Nanobody mutations against an insect glycolipid transfer protein domain

The site on this target, a glycolipid transfer protein domain-containing protein from Neoptera, posed a mixed chemical problem. Its helices presented greasy side chains right beside charged ones, so a binder had to cover nonpolar surface without leaving charges stranded away from water. Every effect described here came from comparing modelled interfaces, and neither structures nor outcomes were measured.

Target sequence: MGSIFSFVASDLKDKIGILEELQKADSTGNFSTFKKMVNYERDNGLLNKQGYVSGSRTLLRLHRGLDFIRLFLKQIEELKAEEKTVKACQDAYNCTLAKYHGWLIRKSAVLAMHALPTREALLIKVCGSHEEIERGVQVLPKMLEVTAEAYKRTDDLYTTCDLHGLP

Starting nanobody: QVQLVESGGGLVQAGGSLRLSCAASGFTYNLYVLAWYRQAPGKEREWVAAIYQVGDGTRYADSVKGRFTISRDNAKNTVYLQMNSLKPEDTAVYYCNVSAAGLFDREENYWGQGTQVTVSA

The two are predicted to dock like this:
């Protein structure tokens, strides 16, 4: 069984890979920006086409994941090094991703979080080593600022297109 | 492609036992829950038991608690429902279910075709 941390990494890898494959296969420039991709797929009936993995649906899922990740990291920013991260993760999940899951999956996700370590131990895993933690913590506020802009731009796109309801 | 195949249903006298099996294949989701549901004639389908990704996490409906045991064989990707002290009201079609999602995804539900369990008085 993987940890919730490995679930995040796996989901990111898979979804980014889908978008990269669409861009690589793109001979017409329709996938050169997210706005172009969304408009193209909507205008050509591709959002719900059977057998086609929509980049717009994939990006929306990454967008929802970013919401979770940002909220989790904001809460971690407020923890002391020795404090456990489980509650911060559960709160972030419940505020963001849980609404896309039924009660059994929600319980499974919460159970997968019980093995989460202290802030310090988690940051060692994220940053690569204990020595890198100070640099990671120093850049975290800027990373949250930059990702807030990315989040807003993507959110605005899906609002303008009325596509937040995509599966 | 997710496939769920149930077996082990049949006719049994009240007080007897049956063991249902569900072979599950083709799912690669990060989060999943294996479950049994049942549907008696004229009634809505109801949840019976669930087992989480880690084999020590189980849950049961109150109507079966203490009588039914859900378990899994990770090597075979097979889930079992051991049904003891069966009652006529346990008569139903039993369905294997997988609820599954990537963490960022909407949940998907997969169902087997069901296996009939009939408990005679």
């Amino acid at each position: 069984m993987g940890s919730i941390f490995s679930f995040v990494a796996s989901d990111l890898k898979d979804k980014i890979g889908i978008l990269e494959e669409l861009q690589k296969a793109d001979s017409t420039g329709n996938f050169s920006t997210f706005k172009k991709m969304v408009n193209y797929e909507r205008d050509n009936g591709l959002l719900n086409k059977q057998g086609y993995v929509s980049g717009s649906r994939t990006l929306l899922r990454l967008h929802r994941g970013l919401d979770f990740i940002r909220l989790f990291l904001k809460q971690i920013e407020e923890l002391k090094a020795e404090e456990k991260t489980v509650k911060a993760c559960q709160d972030a999940y419940n505020c963001t991703l849980a609404k896309y899951h039924g009660w059994l999956i929600r319980k499974s996700a919460v159970l997968a979080m019980h093995a989460l370590p202290t802030r310090e131990a988690l940051l060692i895993k994220v940053c690569g080593s204990h020595e890198e933690i100070e640099r990671g913590v120093q850049v975290l506020p800027k990373m949250l600022e930059v990702t807030a802009e990315a989040y807003k731009r993507t959110d605005d796109l899906y609002t303008t297109c009325d596509l937040h309801g995509l599966p | 492609q997710v496939q769920l195949v149930e077996s082990g249903g049949g006719l049994v006298q009240a007080g007897g036992s049956l063991r249902l099996s569900c072979a599950a294949s083709g799912f690669t989701y990060n989060l999943y829950v294996l479950a049994w549901y049942r549907q008696a004639p004229g009634k809505e389908r109801e949840w019976v038991a669930a087992i989480y990704q880690v084999g020590d996490g189980t849950r049961y409906a109150d109507s079966v608690k203490g009588r039914f045991t859900i378990s899994r064989d990770n090597a075979k990707n097979t889930v079992y429902l051991q049904m003891n002290s069966l009652k006529p009201e346990d008569t139903a079609v039993y369905y294997c279910n997988v609820s599954a999602a990537g963490l960022f995804d909407r949940e998907e539900n997969y169902w087997g075709q069901g296996t009939q369990v009939t408990v005679s008085a």

Residues were numbered sequentially along each chain, without an antibody numbering scheme. Each mutant was built on, and compared with, the incumbent, meaning the best design up to that point. Mutations were always in the binder.

The first mutant changed aspartate 105 to leucine in CDR3. The aspartate had formed salt bridges with target Lys15 and Arg61, while lying near the like charge of target Asp11. Predicted binding was far weaker. Leucine still rested against Arg61 and kept a backbone hydrogen bond to target His101, but it could not pair with the positive charges, which probably explained the drop.

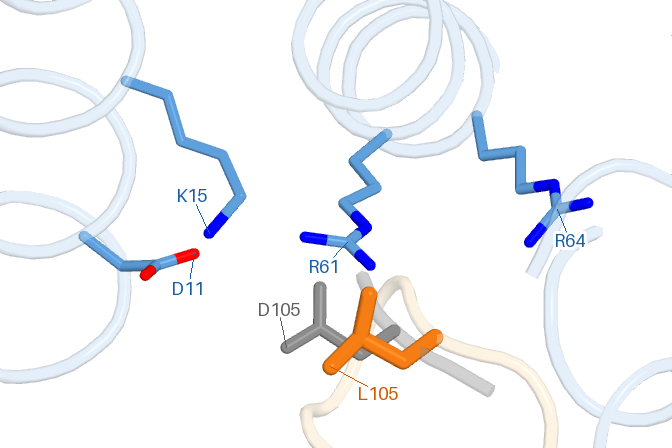
Aspartate 105 to leucine, with the old side chain in gray, the new one in orange, and target Asp11, Lys15, Arg61 and Arg64 in blue. The close-ups each come from a single predicted structure, whose polar contacts are dashed; the text counts only contacts that most of the models share.

Glycine 55 to asparagine altered a CDR2 position that had no consistent contact with the target. This mutant ranked higher and became the incumbent. The asparagine only grazed target Met1 and Leu111, too little to account for the gain.

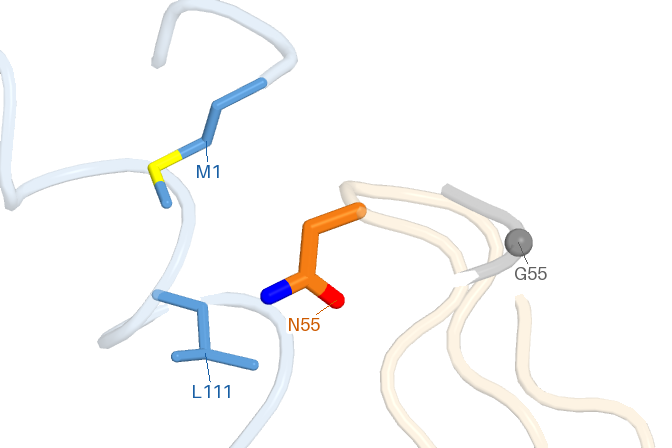
Glycine 55 to asparagine near target Met1 and Leu111, with the old binder laid onto the new pose.

In CDR3, glutamate 107 to proline replaced a residue that hydrogen-bonded to the backbone of target Tyr100 and Gly102 and lay against target His101 and Ile105. It ranked lower. Proline kept the packing but made neither hydrogen bond. Lacking both a backbone NH and a polar side chain, it was probably a poor partner for this target loop.

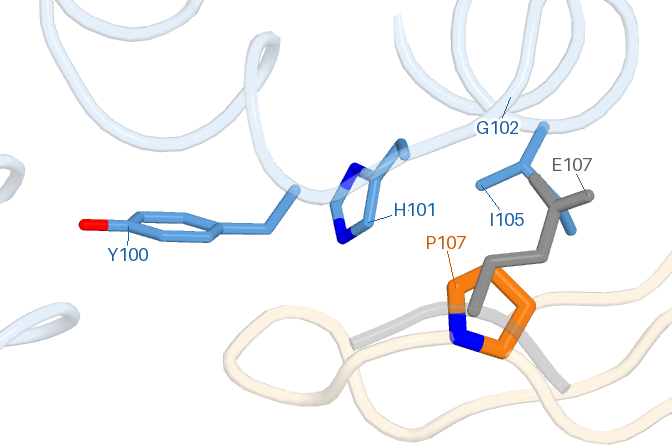
Glutamate 107 to proline beside target Tyr100, His101, Gly102 and Ile105.

Leucine 103 to tyrosine changed a CDR3 residue nestled among target Ile4, Phe7, Tyr93 and Leu97, with backbone hydrogen bonds to target Asp11 and His101. The result was much weaker predicted binding. Tyrosine touched target Ile4, Phe7 and Val8 but gave up Tyr93, Leu97 and those bonds. The large, polar-tipped ring seemed unable to settle into the hydrophobic pocket.

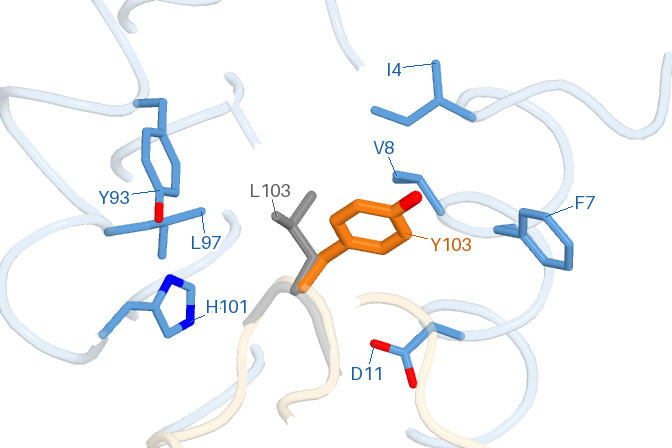
Leucine 103 to tyrosine among target Ile4, Phe7, Val8, Tyr93 and Leu97.

One mutant combined asparagine 30 to serine and valine 33 to phenylalanine in CDR1 with valine 54 to threonine in CDR2. Asn30 had touched target Phe7 and hydrogen-bonded to target Ser10, Val33 had covered target Leu104 and Ile105, and Val54 had met target Ser108 and Leu111. It ranked far lower. Serine lost the hydrogen bond, threonine made no lasting contact, and phenylalanine kept the valine's partners. Any of the three could have contributed.

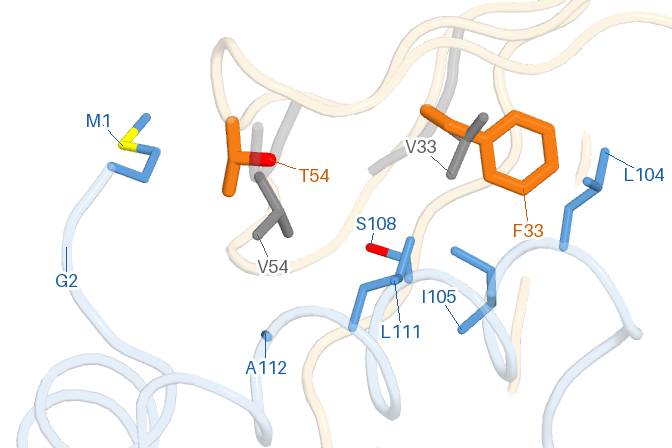
Valine 33 to phenylalanine and valine 54 to threonine near target Leu104, Ile105, Ser108 and Leu111.

Leucine 31 to valine shortened a CDR1 side chain that spanned target Phe7, Ile105, Ser108 and Ala109. Predicted binding weakened. Valine merely brushed Ile105 and Ser108, and binder Leu103 also lost touch with Phe7, suggesting that reach at position 31 helped to seat CDR3.

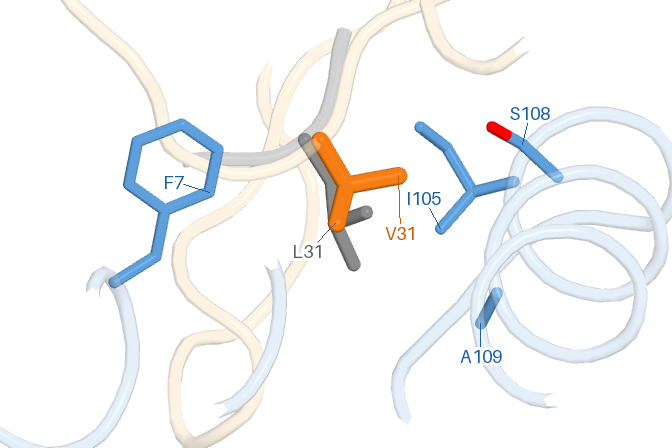
Leucine 31 to valine facing target Phe7, Ile105, Ser108 and Ala109.

Tyrosine 52 to phenylalanine removed the hydroxyl from a CDR2 ring lying on target Leu104, Lys107, Ser108 and Leu111. The mutant ranked higher and took over as incumbent. Its contacts were unchanged and so did not explain the gain, although shedding a hydroxyl with no target partner may have made the ring easier to bury.

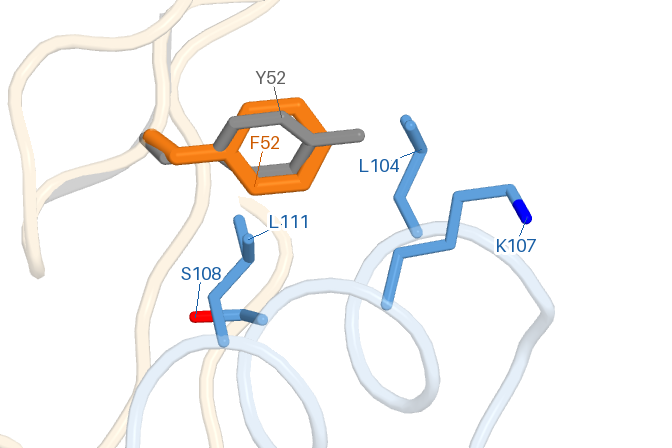
Tyrosine 52 to phenylalanine against target Leu104, Lys107, Ser108 and Leu111.

Arginine 106 to proline replaced a CDR3 residue that leaned on target Tyr100 and sat near the like charge of target Arg64. The ranking was essentially unchanged, and the incumbent stayed. Proline touched target Arg61 and Pro167 instead, so relief from repulsion and new packing may have balanced what was lost.

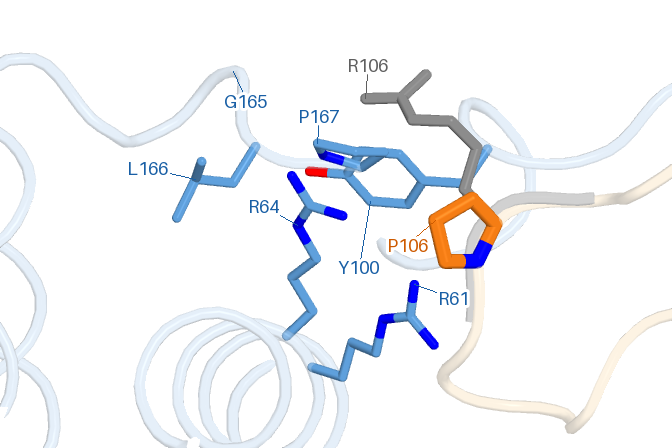
Arginine 106 to proline near target Arg61, Arg64, Tyr100 and Pro167.

Leucine 31 to aspartate put a charge where the leucine had covered target Phe7, Ile105, Ser108 and Ala109. This design ranked below the incumbent. Aspartate hydrogen-bonded to Ser108 but abandoned the packing, apparently a poor exchange on a mostly nonpolar patch.

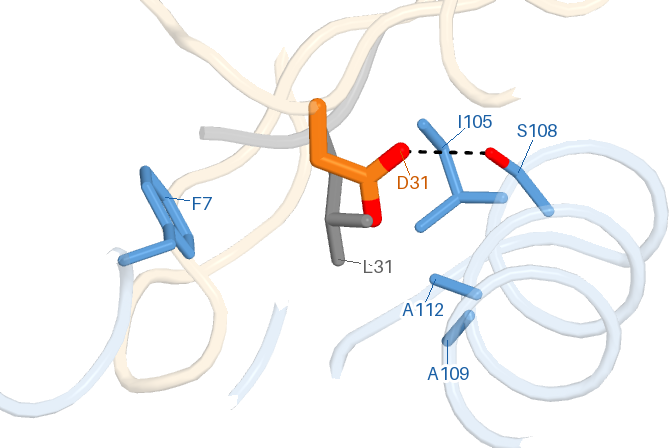
Leucine 31 to aspartate near target Phe7, Ile105, Ser108 and Ala109.

Leucine 31 to isoleucine, leucine 103 to methionine and glutamate 107 to aspartate came together. The old residues had met, respectively, the target's Phe7 and Ile105 patch, its pocket around Tyr93 and Leu97, and its loop from Tyr100 to Gly102. Predicted binding stayed about level, and the mutations were not kept. Isoleucine still reached Phe7 and Ile105, methionine reproduced the leucine's contacts, and aspartate held the bond to Gly102 while losing that to Tyr100. Similar chemistry seemed tolerated, though opposing effects could have cancelled.

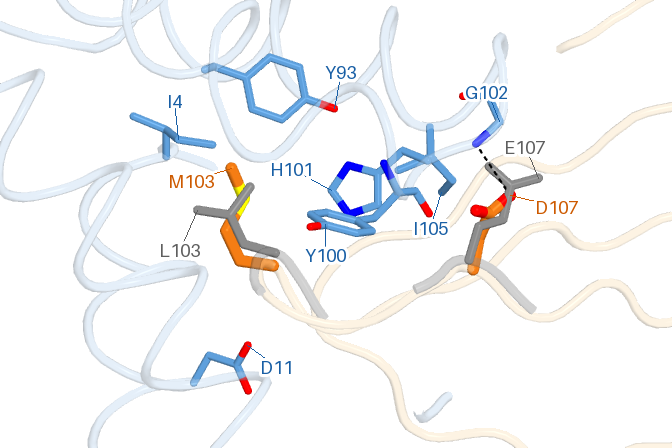
Leucine 103 to methionine and glutamate 107 to aspartate with target Ile4, Tyr93, Tyr100, His101 and Gly102.

Phenylalanine 104 to tyrosine added a hydroxyl to a CDR3 ring enclosed by target Asp11, Leu12, Lys15, Arg61, Gly65 and Leu97. It ranked far lower. The ring kept these neighbours, but the backbone hydrogen bonds from binder positions 103 and 104 to Asp11 disappeared. Making room for the hydroxyl may have nudged the loop out of position.

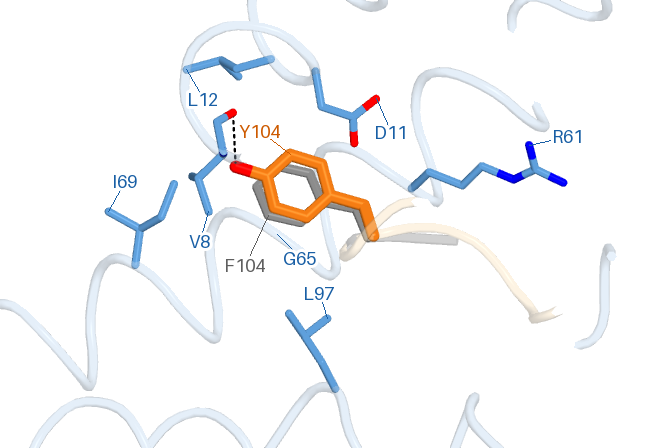
Phenylalanine 104 to tyrosine among target Asp11, Leu12, Arg61, Gly65 and Leu97.

Asparagine 55 to threonine revisited the CDR2 residue that skimmed target Met1 and Leu111. Predicted binding hardly moved, so asparagine remained. Threonine sat more firmly on Leu111 to no apparent benefit, suggesting that direct contact mattered little at this edge.

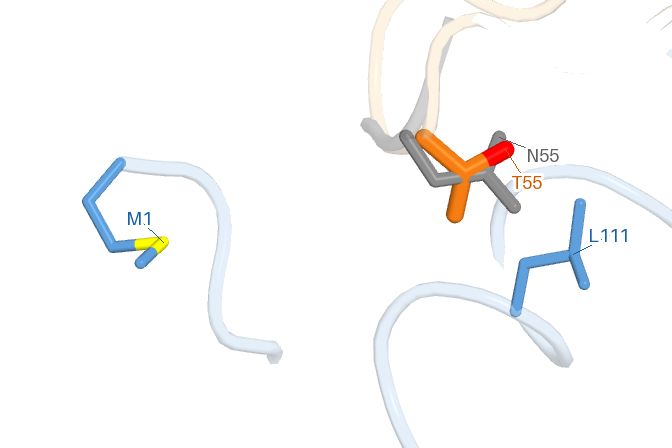
Asparagine 55 to threonine near target Met1 and Leu111.

Alanine 101 to serine, glycine 102 to aspartate and glutamate 107 to serine were combined in CDR3. The alanine had lightly touched target His101 and Ile105, the glycine had grazed target Asp11 and His101, and the glutamate had bonded to the backbone of target Tyr100 and Gly102. Predicted binding was stronger, and all three passed into the new incumbent. Binder Ser101 rested on Ile105, Ser107 preserved the glutamate's bonds, and Asp102 sat near the like charge of Asp11. Elsewhere, binder framework Tyr37 gained a hydrogen bond to target Trp103, while binder Leu103 and Phe104 reached target Val8 and Leu62, respectively. The loop may have seated better, but no single mutation could be credited.

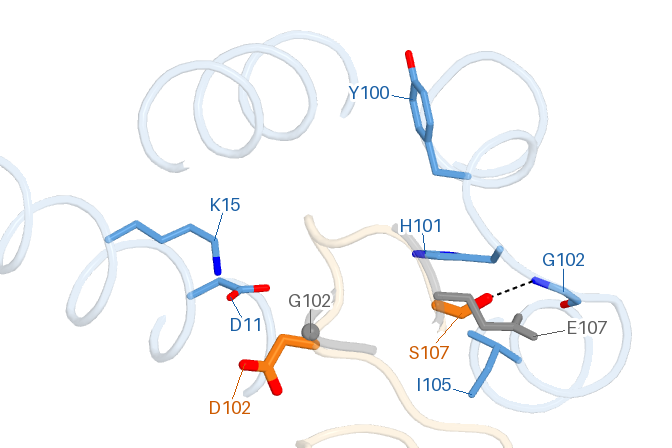
Glutamate 107 to serine and glycine 102 to aspartate near target Asp11, Tyr100, His101, Gly102 and Ile105.

Another mutant carried leucine 31 to lysine, glutamine 53 to glutamate and aspartate 105 to threonine. Leu31 had lain on target Phe7 and Ile105, Gln53 in CDR2 had no regular partner, and Asp105 had paired with target Lys15 and Arg61. It fell far below the incumbent in rank. Lysine scarcely met target Ile105 and Ala112, glutamate stayed out of contact, and threonine formed no salt bridges. These losses echoed the single mutants at 31 and 105, though their shares could not be separated.

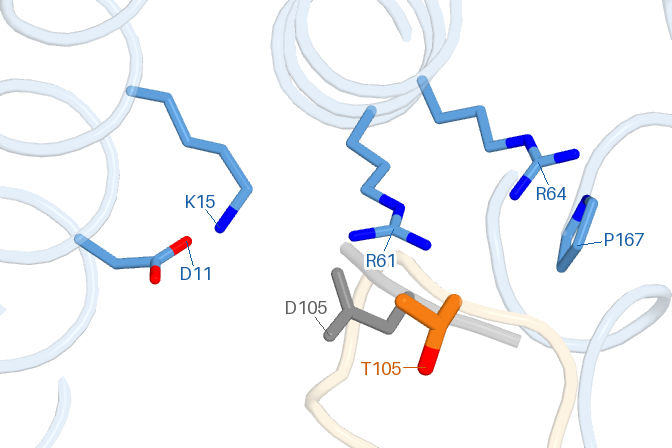
Aspartate 105 to threonine beside target Asp11, Lys15, Arg61 and Arg64.

Leucine 31 to proline was tried with alanine 35 to leucine, also in CDR1, and leucine 103 to phenylalanine. Leu31 had contacted target Phe7 and Ile105, Ala35 had just reached target Leu104, and Leu103 had filled its pocket. Predicted binding became much weaker. Proline lost contact, Leu35 pressed on Leu104, and phenylalanine extended to target Phe68 and Met113. Binder Tyr37 and Trp47 both lost target Trp103, so the added bulk may have shifted the binder, with no one mutation clearly responsible.

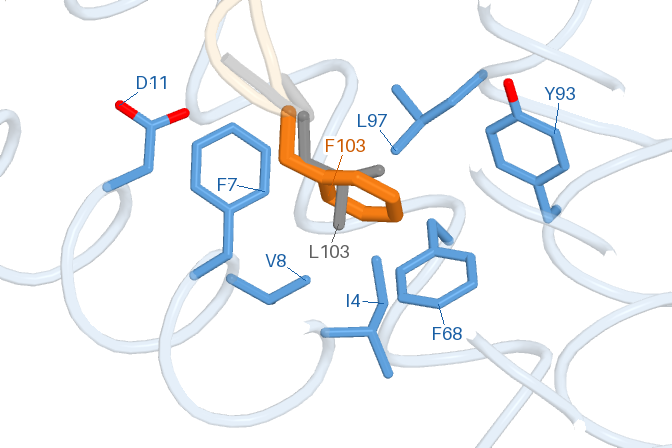
Leucine 103 to phenylalanine among target Ile4, Phe7, Phe68, Tyr93 and Leu97.

Leucine 103 to alanine trimmed the side chain that touched target Ile4, Phe7, Val8, Tyr93 and Leu97. This mutant ranked much lower. Alanine met only target Phe7, Val8 and Asp11 and lost the backbone bond to target His101, probably leaving the pocket underfilled.

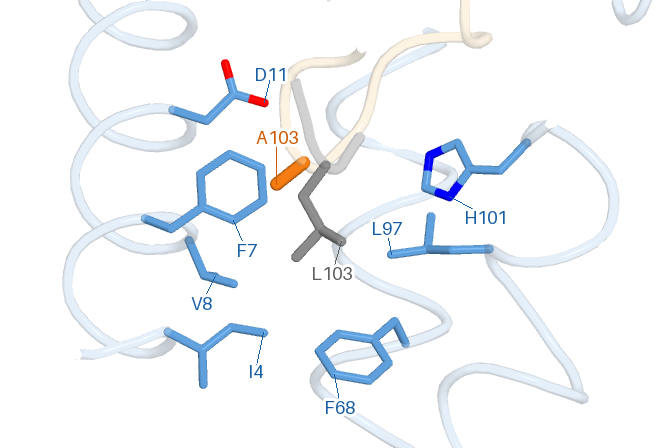
Leucine 103 to alanine near target Ile4, Phe7, Val8, Asp11 and Leu97.

Leucine 103 to phenylalanine, phenylalanine 104 to tyrosine and arginine 106 to threonine altered both pocket-filling CDR3 residues and the arginine resting on target Tyr100. Predicted binding was weaker. Binder Phe103 reached target Phe68 and Met113 but left Phe7, Tyr104 hydrogen-bonded to the backbone of target Val8, and Thr106 made only glancing contacts. The decline was smaller than for tyrosine 104 alone in an earlier incumbent, perhaps because the hydroxyl had found a partner, but the mutations could not be judged separately.

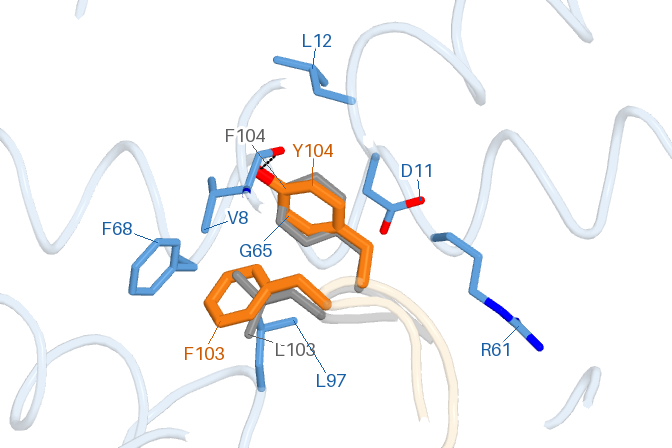
Phenylalanine 104 to tyrosine and leucine 103 to phenylalanine with target Val8, Leu12, Arg61, Phe68 and Leu97.

Valine 33 to methionine lengthened the CDR1 side chain that sat on target Leu104. It ranked far lower. Methionine added contact with target Ser108, but binder Phe52 lost both Leu104 and Ser108. The longer chain probably crowded out its neighbour, and the earlier mutant with phenylalanine at 33 was also consistent with limited room.

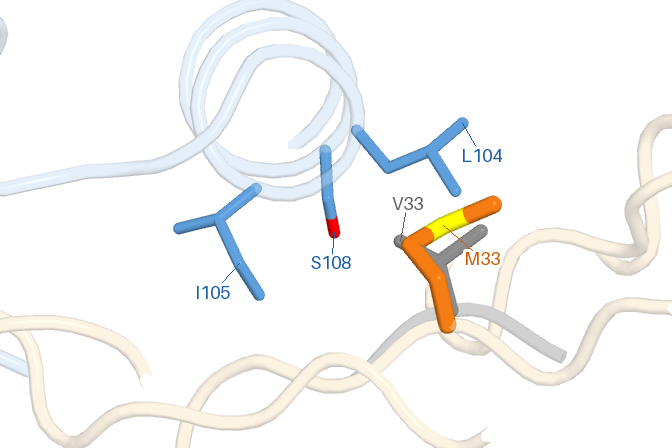
Valine 33 to methionine against target Leu104, Ile105 and Ser108.

The best design overall therefore carried tyrosine 52 to phenylalanine, glycine 55 to asparagine, alanine 101 to serine, glycine 102 to aspartate and glutamate 107 to serine. It ranked far higher than the starting nanobody, and its interface was predicted with confidence.

Final nanobody: QVQLVESGGGLVQAGGSLRLSCAASGFTYNLYVLAWYRQAPGKEREWVAAIFQVNDGTRYADSVKGRFTISRDNAKNTVYLQMNSLKPEDTAVYYCNVSASDLFDRSENYWGQGTQVTVSA

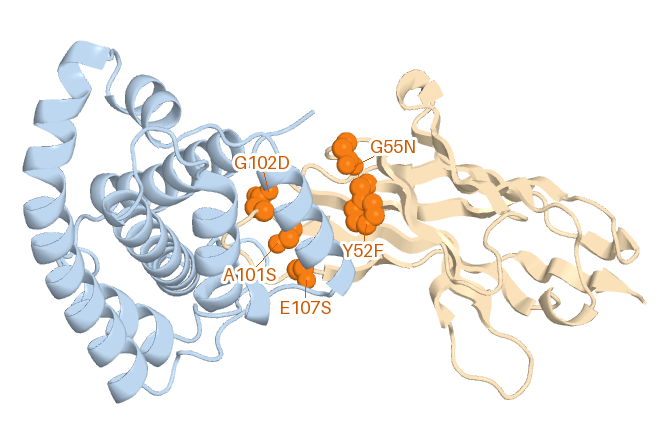
The final complex, with the target in pale blue, the binder in pale orange, and side chains that differ from the start as orange spheres.

For this target, the predictions favored an interface carried by binder positions 103 to 105. Position 103 called for a medium-sized aliphatic side chain, leucine or possibly methionine, in the pocket lined by target Ile4, Phe7, Tyr93 and Leu97. Position 104 suited phenylalanine between target Leu12, Gly65 and Leu97, and position 105 suited aspartate facing target Lys15 and Arg61.

Around that core, the predictions favored leucine or perhaps isoleucine at binder 31 to reach target Phe7 and Ile105, a compact valine at 33, phenylalanine at 52 along the target helix bearing Leu104 and Leu111, and a polar residue at 107 able to hydrogen-bond to the target's loop backbone. Positions 55 and 106 allowed some variation. The changes to avoid were aromatic or very small residues at 103, a hydroxyl on the ring at 104, loss of the charge at 105, short or charged residues at 31, extra bulk at 33, and proline at 107.